User: The target is a NADAR domain-containing protein.

Target sequence: MHVVPKFEGDYFFLSNFYEAPIIFSSPILAPGEDGLKFMTGEHAFQAAKIHAMDPVDKQARMNYVVSVANAPTPSKAKYLGRSVKIDLDKWDSIKDECMREVVFQKFLQHPELRTQLRATGSAMLVEGNTWGDTYWGRADGKGYNKLGAILMEVRGWWHWQARRNQPEMGS

Starting minibinder sequence: MRLSEEEVYRRMRESPRMRRAYRRLFPKLGDEEGARRFARILAKINAHPDVLEDPELLERVVEMLKRARRLEGLD

Structure prediction before any mutation:
């Protein structure tokens, strides 16, 4: 089994910091039905924190999402997400599904990235890092690697979808 | 290549599976309005109808849209 131990170089497209614009069409995330465009998976993930903000203050929620969408870098989007006041218990209960939706949408909306994801075959995808993230990735040989697990799950969906759609033919 | 809303609408109208999907997603709309609403969303996110011929992928898109509405109290 081949292992991709970090999302860099030819594998940077697996990183949430890779620029792959994602449009979310949720009415609450954008006025009307136009949706908001997020430059990276990190932007979209941090925007999802709106679901854990106080629902009574609709202006604060809208201001937050727009600020994240307009962040010039994924590092700035991450900073905005660390600064926003949210219900931590609510966020902890939904954050994995939010990340899964972001990753699913990234590869749904970008066919060229789907091709690159399929080309990783059955390799173990690991978000290796040196800053101590043991939830989404692995640091110092430890961590849940939740992002890698989600990427491999999404890879499986596209992999099996392609095989199911092939005609059954004898050769 | 990105399809227009009208092209998406035409292709999805030929699929009974897609029809069941937008009826589930927009149960209070008539068939025409529901189909147009779904086609608009799919065109915006570049979710080509041919890709969604896979029933598992279609179900995931439908459930994602329903979940987003539930999280915001729109259902």
């Amino acid at each position: 089994m081949h292992v991709v131990p970090k999302f860099e170089g030819d594998y940077f497209f697996l990183s949430n910091f890779y620029e792959a614009p994602i449009i979310f069409s949720s009415p609450i995330l954008a006025p009307g039905e136009d949706g908001l465009k997020f430059m990276t998976g990190e932007h979209a993930f941090q925007a999802a924190k709106i679901h854990a903000m106080d629902p009574v203050d609709k202006q604060a929620r809208m201001n937050y999402v727009v600020s994240v969408a307009n962040a010039p870098t994924p590092s700035k989007a991450k900073y905005l997400g660390r600064s926003v006041k949210i219900d931590l218990d609510k966020w902890d209960s939904i954050k994995d599904e939010c990340m899964r939706e972001v990753v699913f949408q990234k590869f749904l909306q970008h066919p060229e990235l789907r091709t690159q994801l399929r080309a990783t075959g059955s390799a173990m995808l690991v978000e290796g890092n040196t800053w101590g993230d043991t939830y989404w990735g692995r640091a110092d040989g430890k961590g849940y690697n939740k992002l890698g697990a989600i990427l491999m799950e999404v890879r499986g969906w596209w992999h099996w979808q392609a095989r199911r759609n092939q005609p059954e033919m004898g050769s | 290549m990105r399809l227009s809303e009208e092209e998406v609408y035409r292709r999805m109208r030929e699929s009974p599976r897609m029809r069941r999907a937008y009826r589930r997603l927009f149960p209070k709309l008539g068939d025409e309005e529901g189909a147009r609403r779904f086609a608009r969303i799919l065109a915006k996110i570049n979710a080509h109808p041919d890709v969604l011929e896979d029933p598992e992928l279609l179900e995931r898109v439908v459930e994602m849209l329903k979940r987003a509405r539930r999280l915001e109290g729109l259902d």

Reply: All structures and binding effects discussed here are predicted by computation, not measured in a laboratory.

User: What does mutating the binder's Val61 to Pro do?

Reply: It is predicted to be severely damaging. Val61, in helix 5, packs against target Phe104, whereas the proline candidate has no reliable bound structure. Proline lacks a backbone NH and probably disrupts the helix.

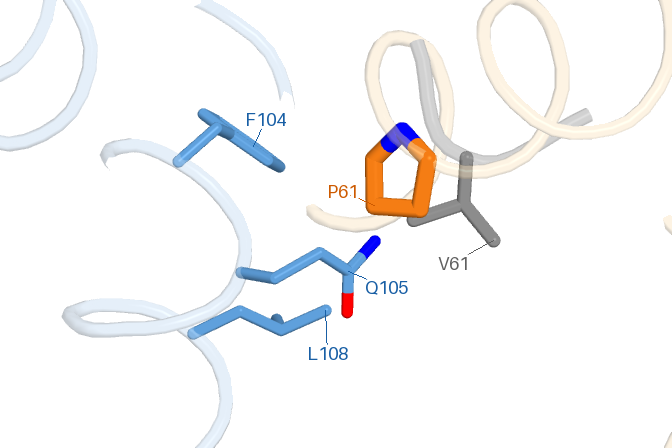
Val61 to Pro near target Phe104, Gln105 and Leu108, with the old side chain gray, the new one orange and target residues blue. Only one of the repeated predictions is pictured each time, with dashes for its possible hydrogen bonds; the description keeps to bonds found in a majority of the models.

User: What about Pro49 to Asn?

Reply: Computed binding goes up, and this becomes the parent sequence. Neither residue at this helix 4 position steadily touches the target, so the effect seems indirect. Binder Asp50 gains a salt bridge to target Arg114, and Asp54 gains hydrogen bonds to target Gln161 and Asn165, though some neighboring contacts disappear.

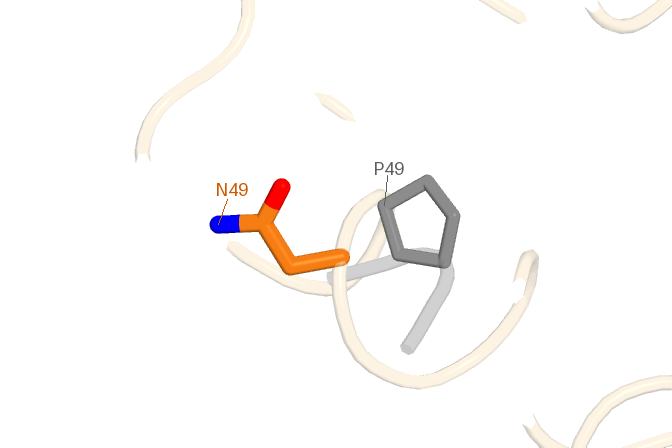
Pro49 to Asn, with no target residue close enough to draw.

User: And Arg60 to Lys?

Reply: That is predicted to be neutral, so the parent stays. Lysine loses arginine's salt bridge to target Glu101 but still lies against target Phe104 and Trp157, suggesting that this bridge is dispensable.

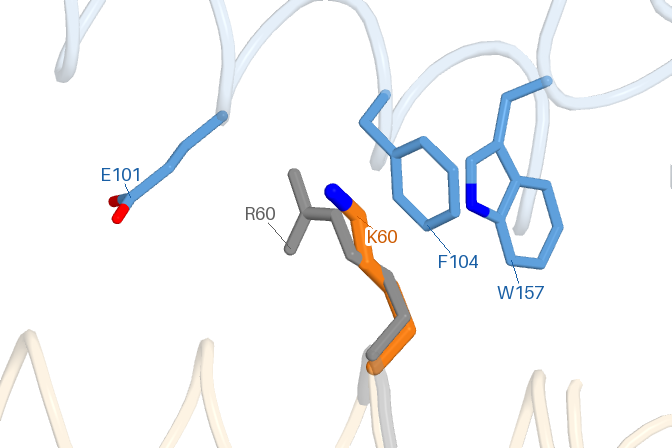
Arg60 to Lys beside target Glu101, Phe104 and Trp157.

User: How does Arg37 to Trp with Lys44 to Gly fare?

Reply: The calculation strongly disfavors it. In helix 3, Arg37 only grazes target Pro31, while Lys44 forms a salt bridge with target Asp34. The candidate has no dependable docking. Glycine removes that bridge and may loosen the helix, but tryptophan could contribute too.

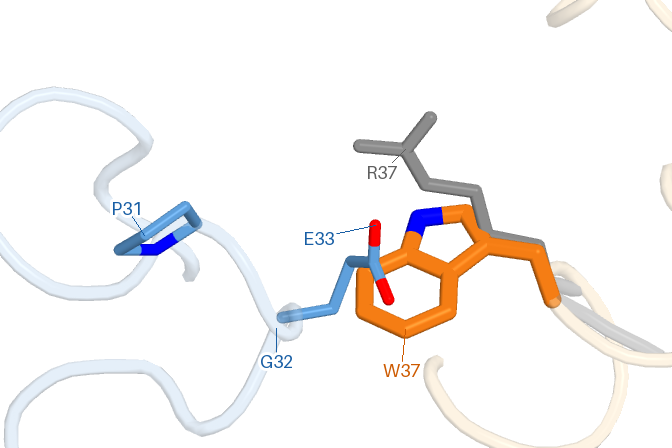
Arg37 to Trp, overlaid on the parent's pose, near target Pro31, Gly32 and Glu33.

User: What happens with Lys44 to Arg and Leu65 to Phe?

Reply: Predicted affinity is higher, and both mutations carry forward. Arg44 keeps the salt bridge to target Asp34 and adds a hydrogen bond to its backbone. Phe65 packs on target Ser25, where leucine made no lasting contact. Either could account for the gain.

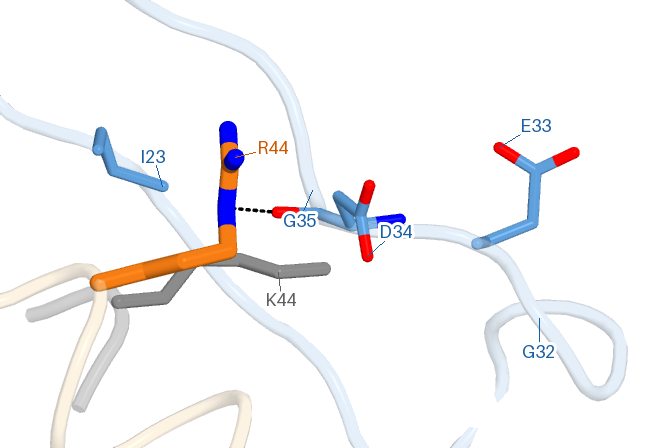
Lys44 to Arg beside target Ile23, Glu33, Asp34 and Gly35.

User: Suppose Gly30 to Pro, Met64 to Gln, Ala68 to Arg and Arg69 to Gln are combined.

Reply: The set is predicted to be beneficial and becomes the parent sequence. Ala68 hardly reached the target, but Arg68 packs on target Phe24 and Pro27, hydrogen-bonds to the Ser25 backbone and pairs with Glu101. Gln64 keeps methionine's contact with target Phe104 and adds a hydrogen bond to Gln105. Gln69 settles against target Pro27, which arginine only brushed, while loop position 30 still has no steady contact. Individual contributions cannot be separated.

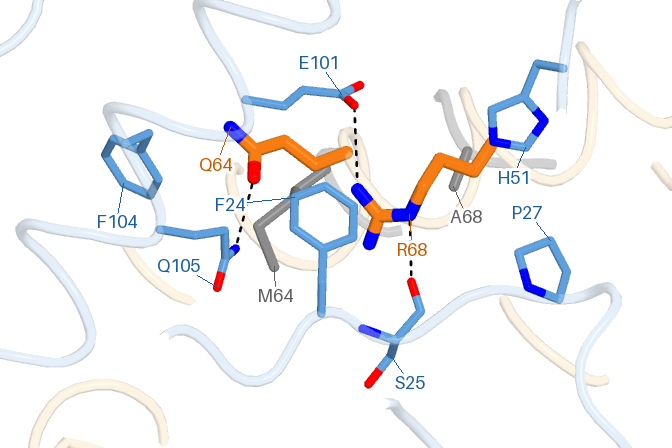
Met64 to Gln and Ala68 to Arg among target Phe24, Ser25, Pro27, Glu101, Phe104 and Gln105.

User: What about Gln64 to Tyr and Glu72 to Tyr?

Reply: Computed binding goes down sharply. Position 64 loses its contacts with target Phe104 and Gln105. Position 72 still touches target His51 but loses its hydrogen bond there, its packing on Ile28 and its salt bridge to target Arg61. The bulky, uncharged rings seem poor substitutes for these polar partners.

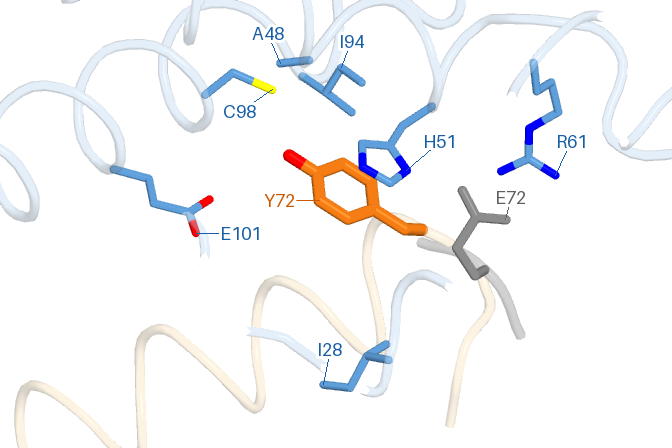
Glu72 to Tyr near target Ile28, His51 and Arg61.

User: And Gln69 to Pro?

Reply: Predicted affinity is much lower. Gln69 rests on target Pro27, whereas proline touches His51, and binder Arg67 loses its contacts with target Glu97 and Glu101. This suggests that proline distorts helix 5.

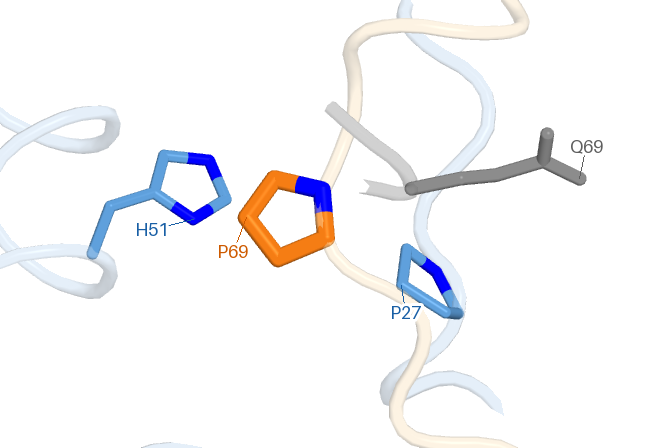
Gln69 to Pro beside target Pro27 and His51.

User: What if Arg44 to Lys and Asp54 to Asn accompany Gln64 to Tyr and Glu72 to Tyr?

Reply: That is predicted to be highly deleterious, with no trustworthy complex. The tyrosine pair was already disfavored. In addition, asparagine lacks the charge for Asp54's salt bridge to target Arg164, and lysine may not reproduce Arg44's contacts with target Ile23 and the Gly35 backbone.

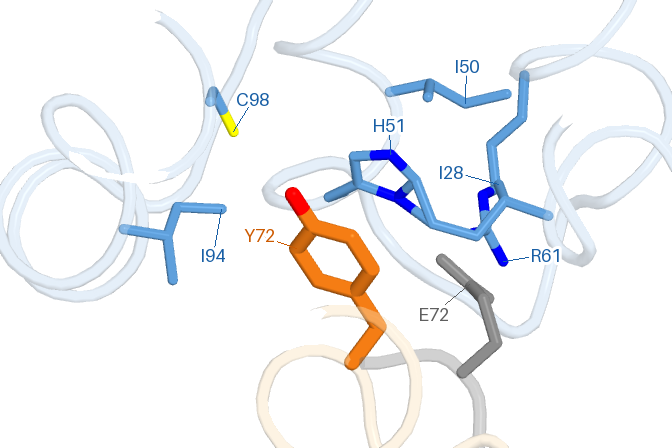
Glu72 to Tyr among target Ile28, Ile50, His51 and Arg61.

User: How about Arg60 to Gly, Val61 to Ile, Arg67 to His and Leu74 to Val?

Reply: Computed binding falls steeply. Gly60 gives up target Phe104 and Trp157, His67 loses the salt bridge to target Glu101, and Val74 no longer holds target Pro27. Ile61 packs better on target Leu108, but the shortened side chains elsewhere probably outweigh that.

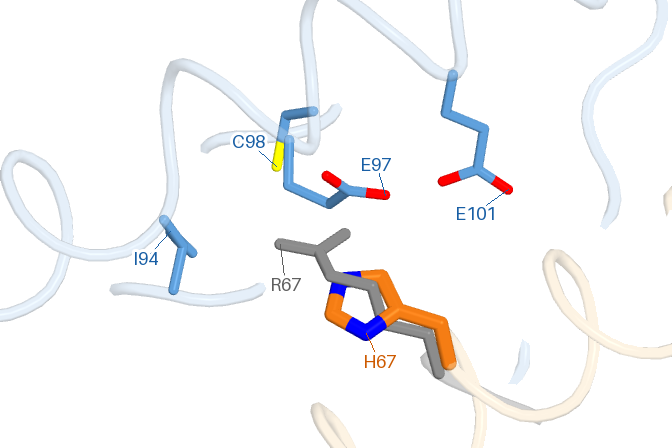
Arg67 to His near target Ile94, Glu97 and Glu101.

User: What do Arg37 to Phe and Arg68 to Ile do?

Reply: They are strongly disfavored by the calculation, which finds no convincing binding position. In this parent, Arg37 pairs with target Asp34, and Arg68 links the target's Ser25 loop to Glu101. Hydrophobic side chains can supply neither salt bridge.

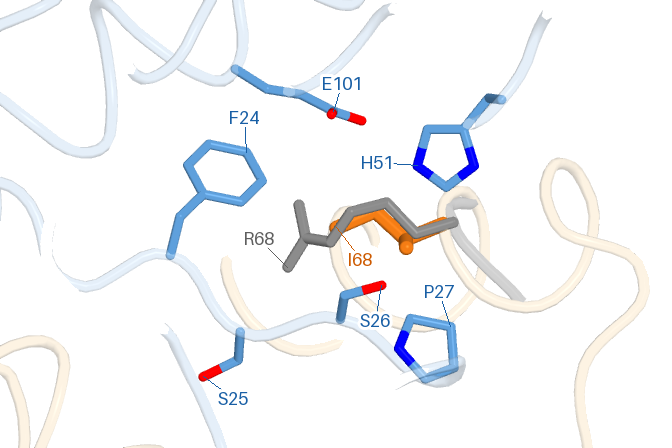
Arg68 to Ile, overlaid on the parent's pose, near target Phe24, Ser25, Pro27 and Glu101.

User: And Asp54 to Met, Gln64 to Met, Arg67 to Met and Glu72 to Asn?

Reply: Predicted affinity drops a long way. Salt bridges from positions 54, 67 and 72 to target Arg164, Glu101 and Arg61, respectively, vanish, as does the hydrogen bond from position 64 to target Gln105. Much packing remains, and Asn72 still hydrogen-bonds to target His51, so the missing charges are a plausible cause.

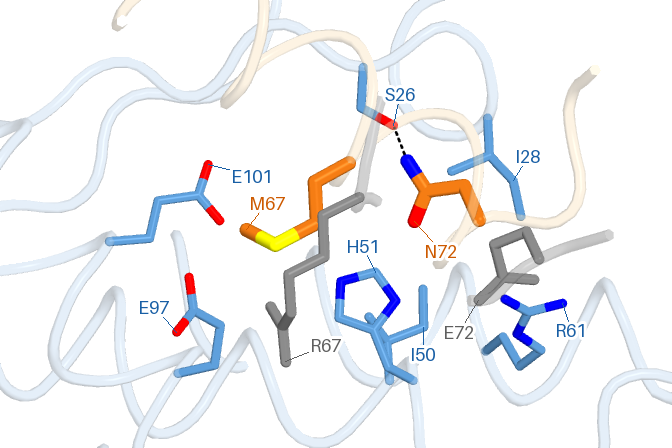
Glu72 to Asn and Arg67 to Met near target His51, Arg61, Glu97 and Glu101.

User: What about Val61 to Asn?

Reply: It is predicted to be very damaging, leaving no credible docked structure. Val61 only skims target Leu108 here, so its contacts explain little. Asparagine is polar and a poor helix former, and may unsettle helix 5.

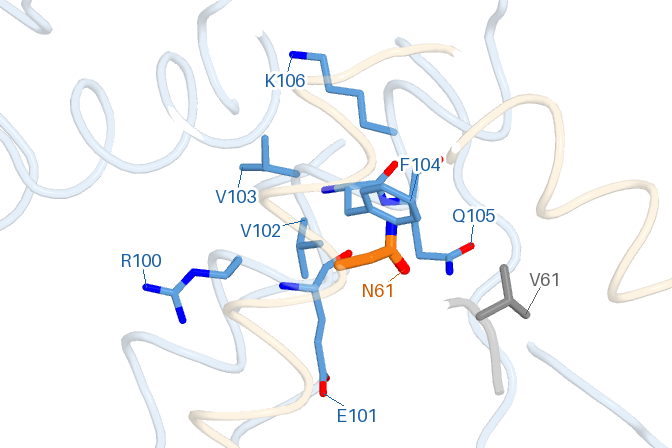
Val61 to Asn, overlaid on the parent's pose, near target Glu101, Phe104 and Gln105.

User: How do Ile45 to Val, Asp54 to Lys, Arg68 to Pro and Leu74 to Ile fare together?

Reply: Computed binding goes far down, and the placement becomes uncertain. Lys54 could repel target Arg164, and Pro68 removes arginine's network while probably straining the helix. The milder mutations may also disturb Ile45's packing on target Ile23 and Gln109, and Leu74's on target Pro27.

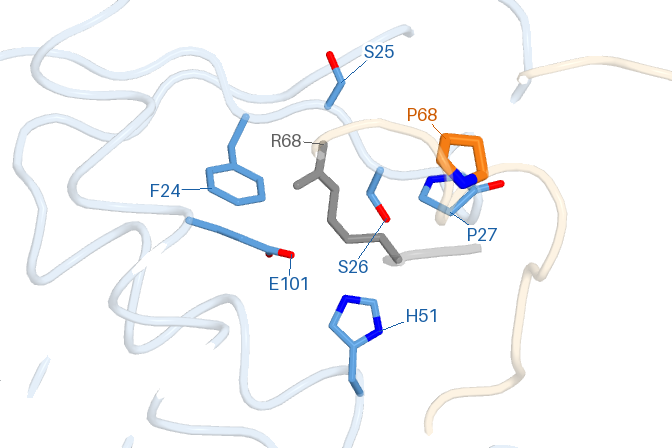
Arg68 to Pro, overlaid on the parent's pose, near target Phe24, Ser25, Pro27 and Glu101.

User: And Ala47 to Asp with Glu72 to Ser?

Reply: The pair is predicted to be severely deleterious, with no well-defined complex. Aspartate brings a charge where Ala47 packs on hydrophobic target Leu108, and serine cannot replace Glu72's salt bridge to target Arg61. Either could be responsible.

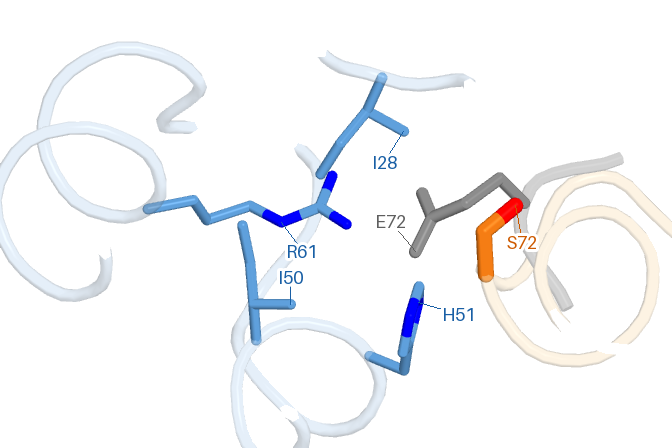
Glu72 to Ser, overlaid on the parent's pose, near target Ile28, His51 and Arg61.

User: What does Arg60 to Phe do?

Reply: Predicted affinity is far lower. Phenylalanine touches target Phe104 and Trp157 just as arginine does, while binder Glu56 trades packing on target Trp160 for polar bonds, so contacts do not explain the drop. Since lysine was tolerated in an earlier parent, positive charge or flexibility may matter.

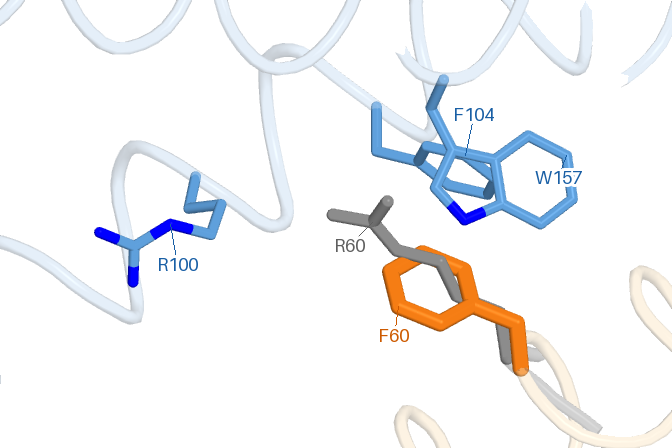
Arg60 to Phe beside target Arg100, Phe104 and Trp157.

User: Which design comes out best, and what does this target want?

Reply: The best carries Gly30 to Pro, Lys44 to Arg, Pro49 to Asn, Met64 to Gln, Leu65 to Phe, Ala68 to Arg and Arg69 to Gln. Its interface is confidently modelled, and its predicted binding is far better than the starting design's.

Final sequence: MRLSEEEVYRRMRESPRMRRAYRRLFPKLPDEEGARRFARILARINAHNDVLEDPELLERVVEQFKRRQRLEGLD

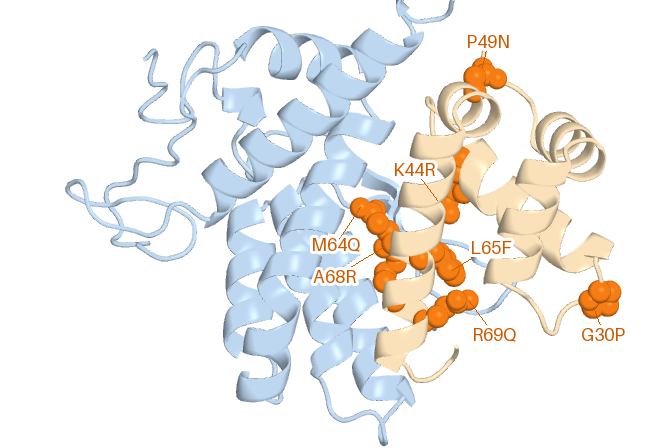
The final complex, with the target pale blue, the binder pale orange and side chains that differ from the start as orange spheres.

The predictions favor an intact helix 5 with matched charges: binder Arg67 and Arg68 facing target Glu101, and Glu72 facing target His51 and Arg61. Beyond that helix, they favor binder arginines at 37, 40 and 44 along the target's Asp34 loop, and aspartates at 50 and 54 opposite target Arg114 and Arg164. Much of this evidence comes from combined mutations, so individual roles remain inferences.

For packing, the preferred pattern has binder Ala47 and Leu57 against target Leu108, a long basic side chain at 60 over target Phe104 and Trp157, Gln64 reaching target Gln105, and Phe65 and Leu74 on the target's Pro27 loop. The predictions argue against proline within helix 5, asparagine at 61, phenylalanine at 60, and trading the charged partners for neutral or hydrophobic side chains.